Designing a nanobody against a Rieske domain

The binder covers a long loop, rich in arginine and proline, and the edges of nearby strands on a Rieske (2Fe-2S) domain protein from Chloroflexota. Every structure and effect on binding here is a model's presumably sensible estimate, and none has been measured.

The target sequence is: MGQWYAVAKTKDIRPGEVKHVELQGKEIGIYEVDGEYYAISDICSHEYARLSEGEFYPDEYLVECPLHGSQFDIRTGRPRSLPAVRPVPVYQIRVNGDDLEIYLD

The starting nanobody is: QVQLVQSGGGLVQAGGSLRLSCAASVRVEDLFSMGWYRQAPGKQRELVADIYDDGEIYYADSGKGRFTISRDNAKNTVYLQMNRLKPEDTAVYYCHAQIDDGELIDAWGQGTQVTVSS

This is the structural model for those sequences.
């Protein structure tokens, strides 16, 4: 049985910025593109690095790992370039009033 | 380039089982991965299961212990066996593959509706 957890306010995410949050021991990056929000694990699937600290390309829905340069699609968690070959977890996220909420089981 | 054609799906009562199939237009052993996503109404598409080129398998928590992914290389087909289905498994299920064509490219099947009645 899962629940929605408020993790940030919509105002906490400026255009082009990525918000790092921690929820129940999970590190999660929150992205915004054209009024829509996406949440993926903030930990690169290849080696320890926070994706939220890398370059974000909102027009392409990509974030680039700062350590090894693999790009990930924020909508699916899938890598778009090597060396990463495994996806990162994707989380359901919604706006509820002024809150951004993430669903966890 | 890569075409994924899904079959299976439909309406089933809670506790029931369904098997989804996805046939690829190329050899499945030449793909980086094949797997299944699902999208319920009002939710974002989520990964259900993956099988990678080295045979490693991943299951998302939502179906772990109930869903089994398998691959038949002779038929260029991947399967998702879904057992002990719950109403919350109701979604459109999409076959997915990842291809290396200079960059990693996603291919998607057409989607199939799975409806689990209570």
């Amino acid at each position: 049985m899962g629940q929605w957890y408020a993790v940030a306010k919509t105002k906490d995410i400026r255009p082009g910025e990525v918000k790092h949050v921690e929820l129940q021991g999970k590190e999660i990056g929150i992205y915004e593109v054209d009024g829509e929000y996406y949440a993926i694990s903030d930990i690169c699937s290849h080696e320890y690095a926070r994706l939220s600290e890398g370059e974000f390309y909102p027009d392409e829905y990509l974030v680039e790992c700062p350590l090894h340069g693999s790009q990930f699609d924020i909508r699916t968690g899938r890598p778009r370039s090597l060396p990463a070959v495994r996806p990162v977890p994707v989380y359901q996220i919604r706006v509820n009033g002024d809150d951004l909420e993430i669903y966890l089981d | 380039q890569v075409q994924l054609v899904q079959s299976g799906g439909g309406l089933v009562q809670a506790g029931g089982s369904l098997r989804l199939s996805c046939a690829a237009s190329v050899r499945v052993e030449d793909l980086f991965s094949m797997g299944w996503y699902r999208q319920a109404p009002g939710k974002q598409r989520e990964l259900v299961a993956d099988i990678y080129d080295d045979g490693e398998i991943y299951y998302a928590d939502s179906g772990k212990g109930r869903f089994t992914i398998s691959r038949d290389n002779a038929k260029n087909t991947v399967y998702l066996q879904m057992n002990r289905l719950k109403p919350e498994d109701t979604a459109v299920y999409y076959c997915h593959a990842q291809i290396d064509d200079g960059e990693l490219i996603d291919a998607w099947g057409q989607g199939t509706q799975v409806t689990v009645s209570s």

Residues are numbered sequentially along each chain, with no antibody numbering scheme. The binder's CDR loops meet the target's R78 to P87 stretch, while its framework reaches the target's Y37, T76, Q92 and I93. Each trial alters the current lead, initially the starting nanobody, and is judged against it.

What does Y52E do in CDR2, where the tyrosine rests on the target's R86 and P87? Predicted affinity decreases sharply. The model cannot place the binder reliably, which suggests that a charge complementary to arginine is no substitute for the ring's packing.

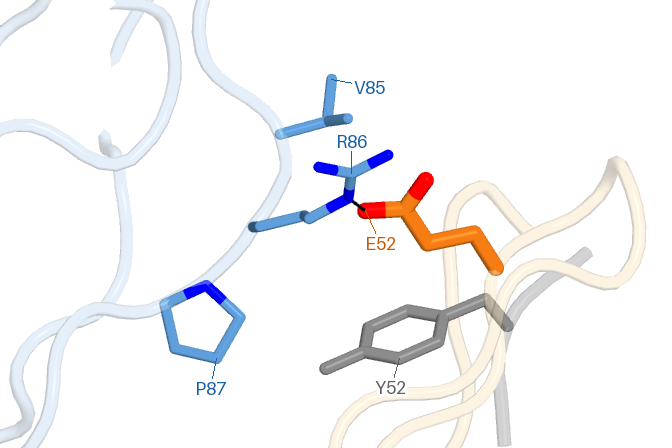
Y52E beside the target's V85, R86 and P87, with the old side chain gray, the new one orange and target residues blue. These views use one predicted model apiece and draw its polar contacts as dashes; the text follows the consensus of the predictions, so the two can differ.

How does H96Q fare in CDR3, where histidine lies against the target's R78? It is predicted to be harmless, though no gain. Glutamine covers the same arginine, so the ring seems dispensable. Elsewhere, the binder's Q44 loses a hydrogen bond and its Y52 slips off the target's P87.

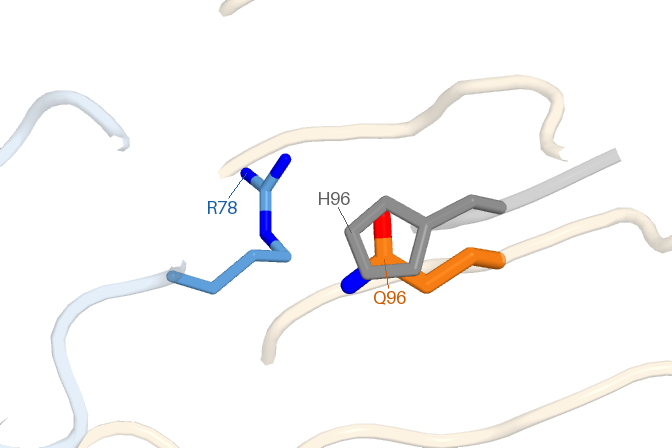
H96Q next to the target's R78.

In CDR1, S33 hydrogen-bonds to the target's R78, so what follows from S33D? Computed binding goes down, and no dependable pose emerges. The binder's D50 already pairs with that arginine, and a second acid here may crowd it.

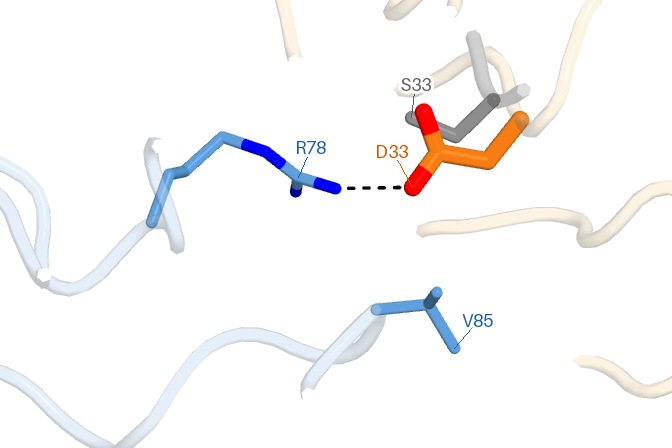
S33D with the target's R78 and V85.

What about L104F, at a CDR3 leucine that touches the target's P79 and R80 and bonds to R80 backbone to backbone? Predicted affinity increases, and this becomes the current lead. Phenylalanine keeps those contacts and adds the target's S81, L82 and V85, probably burying more nonpolar surface, although the binder's Y52 leaves P87.

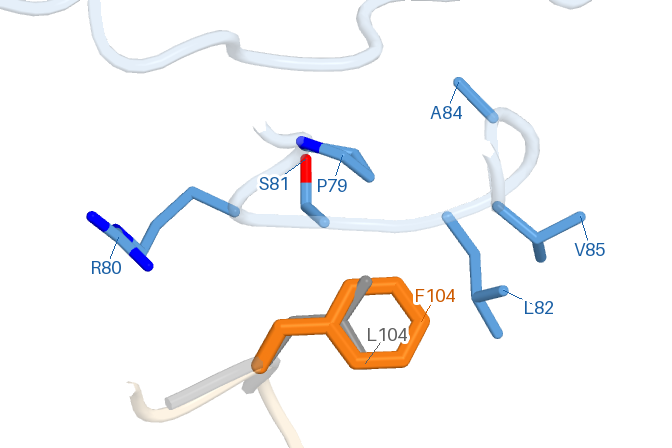
L104F along the target's P79, R80, S81, L82, A84 and V85.

Of the binder's E29 and F32 in CDR1 and D100 in CDR3, only F32 steadily touches the target, at V85. What happens with E29D, F32W and D100L together? The combination is predicted to be helpful, and all three carry forward. W32 adds a hydrogen bond to the backbone of V85, L100 grazes the target's L82, and D29 makes no lasting contact. This trial cannot apportion the credit.

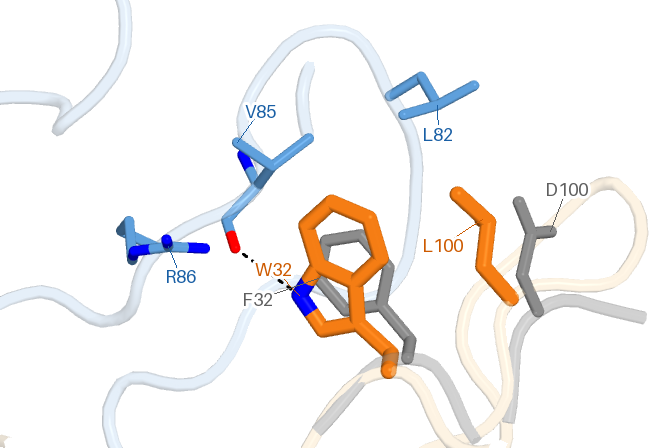
F32W and D100L near the target's L82, V85 and R86.

Does E56D matter, given that this CDR2 glutamate forms a salt bridge with the target's R86? Computed binding holds about level, so the current lead stays. Aspartate makes the same bridge, and either length of acid apparently serves.

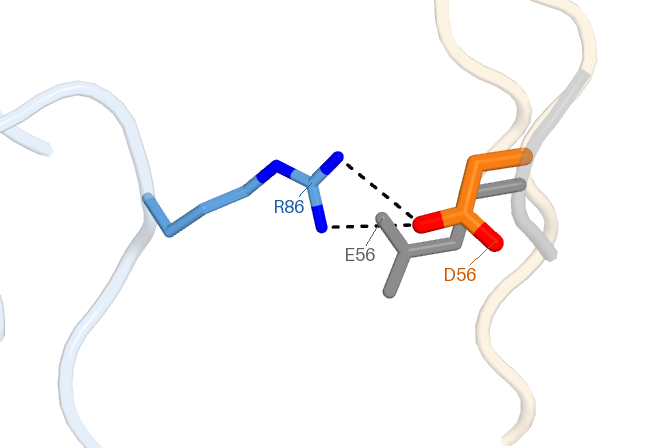
E56D facing the target's R86.

What comes of Y52N, with the tyrosine now resting only on the target's R86? The swap is predicted to be very harmful. Asparagine makes no consistent contact, presumably being too small to cover the arginine as the ring does.

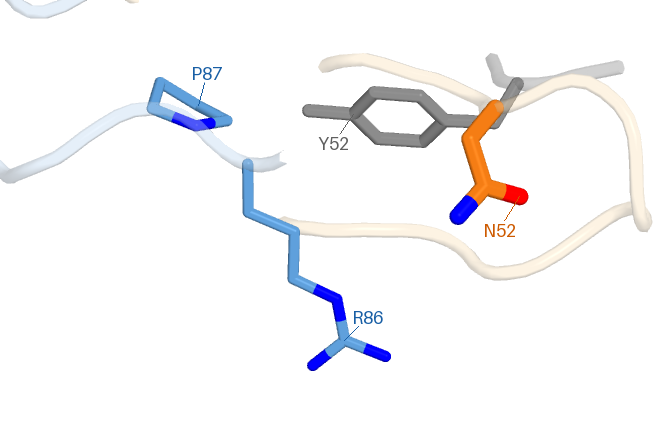
Y52N by the target's R86 and P87.

The binder's D50 in CDR2 forms a salt bridge with the target's R78, while L100 and D106 in CDR3 just brush L82 and R78 respectively. How do D50F, L100F and D106Y fare together? Computed binding goes down steeply, leaving no trustworthy pose. Trading away two acids near R78 is a plausible cause, but the added bulk of three rings could also contribute.

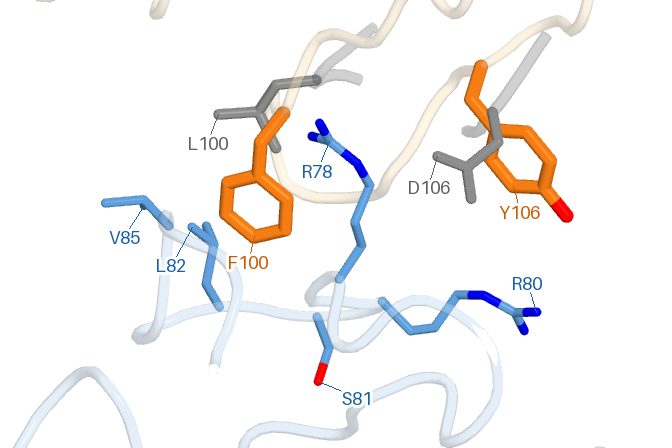
D106Y and L100F, laid onto the earlier design's pose, with the target's R78, R80, S81, L82 and V85.

And D106L alone, replacing that aspartate at the fringe of the target's R78? Predicted affinity decreases greatly, and the binder's position becomes uncertain. So slight a contact does not explain the loss, though the negative charge may attract the arginine-rich loop from a distance.

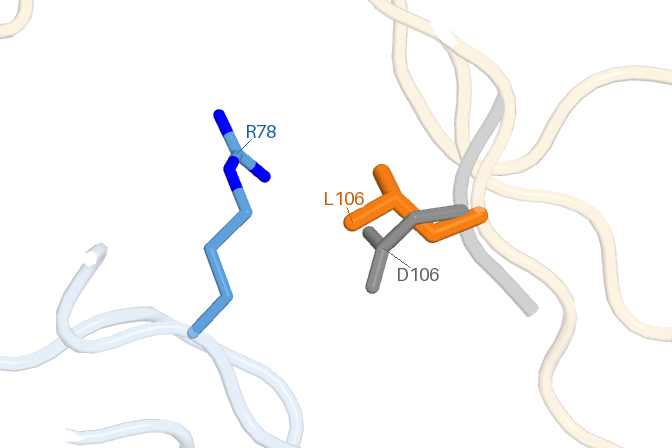
D106L, laid onto the earlier design's pose, beside the target's R78.

What do E56F, L100V and F104W do, where E56 pairs with the target's R86, L100 skims L82, and F104 lies along P79 to L82 and V85? Together they are predicted to be severely harmful. The model settles on no clear arrangement. Removing a salt bridge and reshaping the nonpolar contacts could each be responsible.

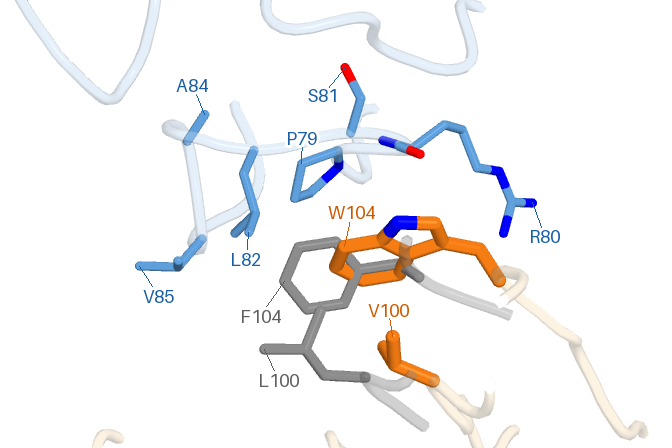
F104W and L100V against the target's P79, R80, S81, L82, A84 and V85.

In CDR2, D54 pairs with the target's R86. In CDR3, H96 and Q98 lean on R78, and Q98 also hydrogen-bonds to R78 and the backbone of P79. What follows from D54E, H96Q and Q98I? Computed binding goes far down, with no reliable pose. H96Q is tolerated alone in the starting design, so suspicion falls on the longer acid or on isoleucine, whose side chain cannot make those hydrogen bonds.

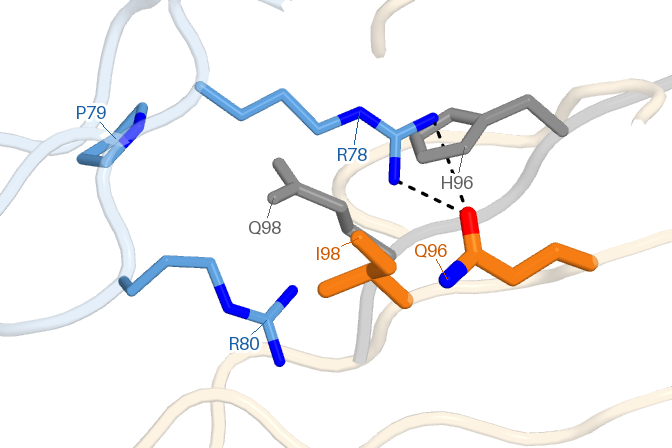
Q98I and H96Q around the target's R78, P79 and R80.

How does Y52W compare with the tyrosine lying on the target's R86? Predicted affinity decreases markedly. Tryptophan touches both R86 and P87, so the contacts do not account for the result; the larger ring may simply fit less well.

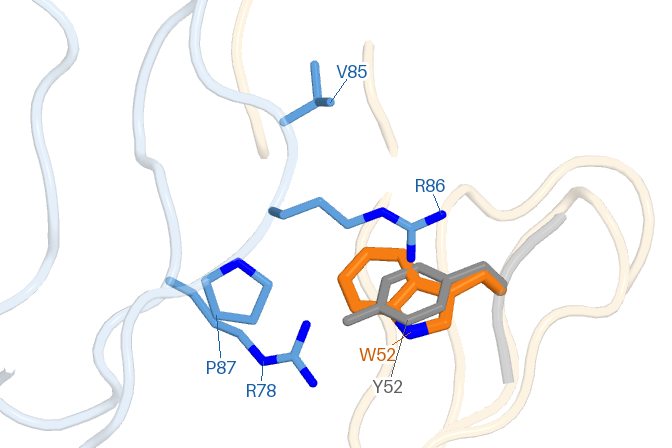
Y52W among the target's R78, V85, R86 and P87.

What does F104W do by itself, where phenylalanine spans the target's P79 to L82 and V85? It is predicted to be strongly harmful. Tryptophan keeps every contact and even adds a hydrogen bond to the backbone of the target's A84. That leaves the loss unexplained, though extra bulk might strain the fit.

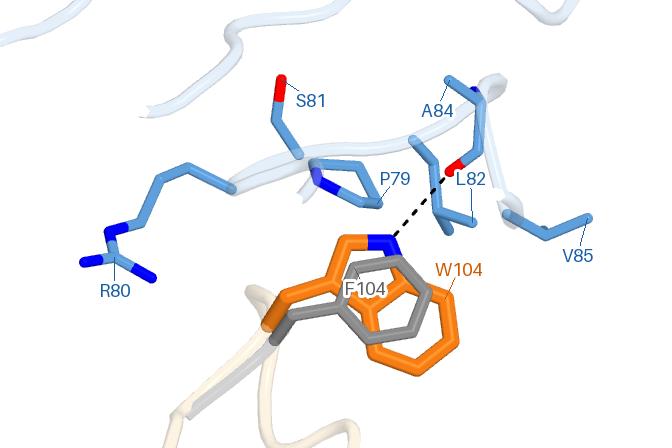
F104W over the target's P79, R80, S81, L82, A84 and V85.

What if Y52R replaces the ring that sits on the target's R86? Computed binding goes down a long way. The new arginine brings positive charge close to R86, probably adding repulsion to the loss of tyrosine's fit.

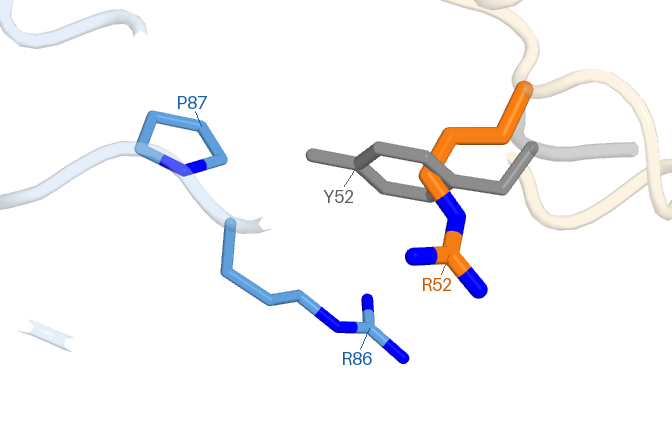
Y52R opposite the target's R86 and P87.

The binder's W32 touches the target's V85 and hydrogen-bonds to its backbone, so what does reverting with W32F do? Predicted affinity hardly moves, and W32 stays. Phenylalanine keeps the packing without the bond. The earlier three-swap gain therefore probably owes more to D100L or E29D, neither of which is tested alone.

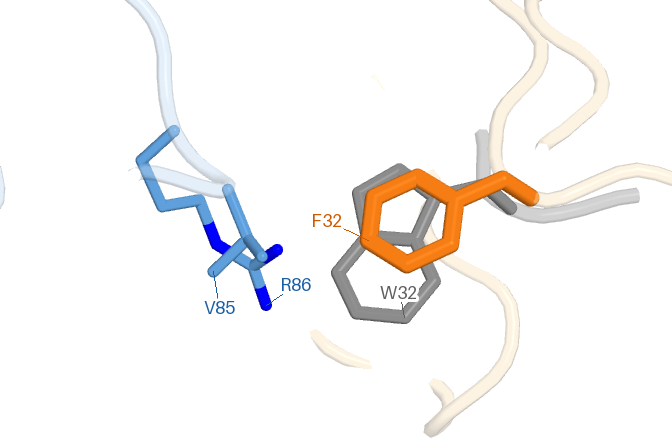
W32F alongside the target's V85 and R86.

How does Q98D play out, where glutamine lies on the target's R78 and hydrogen-bonds to it and to the backbone of P79? Computed binding goes up, making this the current lead. D98 forms salt bridges with both R78 and R80, and the binder's D106 now pairs with R80 too. These charge pairs likely outweigh the lost backbone bond.

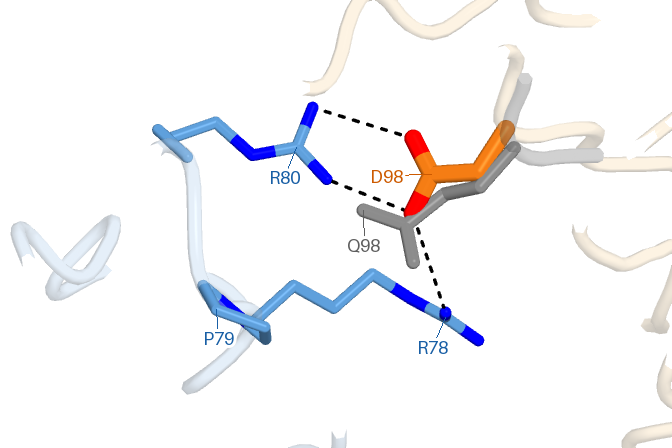
Q98D near the target's R78, P79 and R80.

With D98 in place, what does F104L do at the ring spanning the target's P79 to L82 and V85? Predicted affinity decreases substantially. Leucine still holds P79 and R80 but loses S81, L82 and V85, while the binder's D106 ends up near the like-charged D73 of the target. Phenylalanine seems the right size for this site.

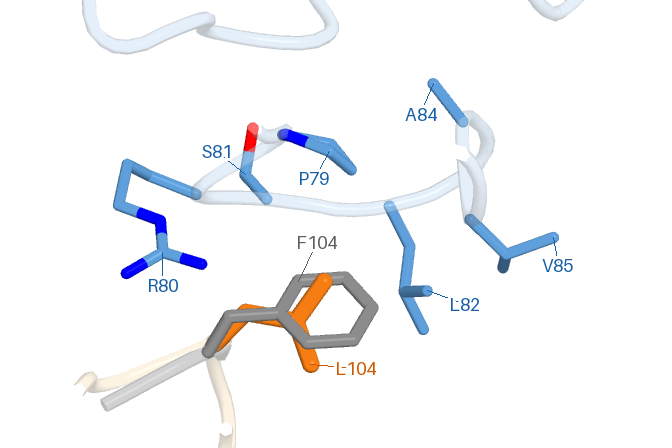
F104L by the target's P79, R80, S81, L82, A84 and V85.

What about E103I, at a CDR3 glutamate that only grazes the target's R80? The swap is predicted to be neutral and is not kept. Isoleucine makes equally faint contact, suggesting that this charge contributes little. Elsewhere, the binder's W32 regains a hydrogen bond to the backbone of V85 that had lapsed.

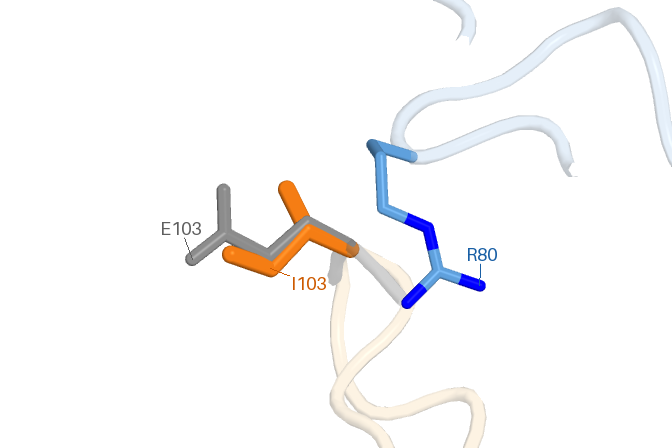
E103I close to the target's R80.

The best design overall carries E29D, F32W, Q98D, D100L and L104F. Its predicted affinity is far higher than that of the starting nanobody, and the model is confident of its interface.

Its sequence is: QVQLVQSGGGLVQAGGSLRLSCAASVRVDDLWSMGWYRQAPGKQRELVADIYDDGEIYYADSGKGRFTISRDNAKNTVYLQMNRLKPEDTAVYYCHADILDGEFIDAWGQGTQVTVSS

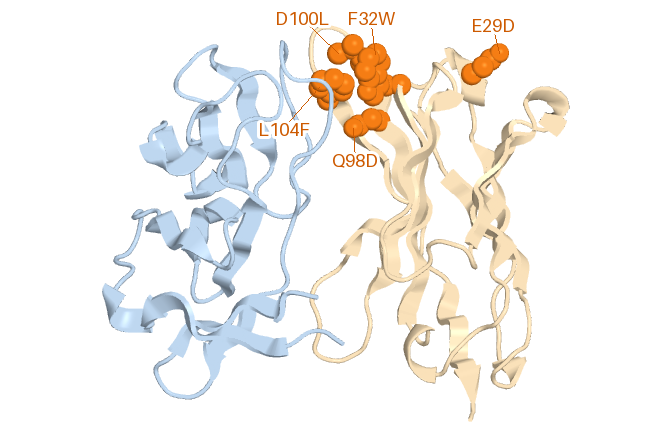
The whole final complex, with the target pale blue, the binder pale orange and side chains that differ from the start as orange spheres.

For this target, the predictions favor well-placed acids around three arginines. The binder's D50 and D98 pair with R78, D98 and D106 with R80, and D54 and E56 with R86, with either acid serving at position 56. They also favor two particular rings: tyrosine at binder position 52, on R86, and phenylalanine at 104, along P79 to L82 and V85. The binder's L100 rests on the target's L82, while position 32 accepts phenylalanine or tryptophan against V85. The framework contacts, never varied, include the binder's Y37 and W108 on the target's T76, and its K43 and Q44 at Q92.

The predictions argue against leucine or tryptophan at binder position 104, leucine in place of D106, and every replacement tried for Y52. An acid near an arginine is no guarantee either, as S33D and Y52E show. The modelled interface rewards negative charge where it can pair without disturbing the packing, and rings whose size matches the surface beneath them.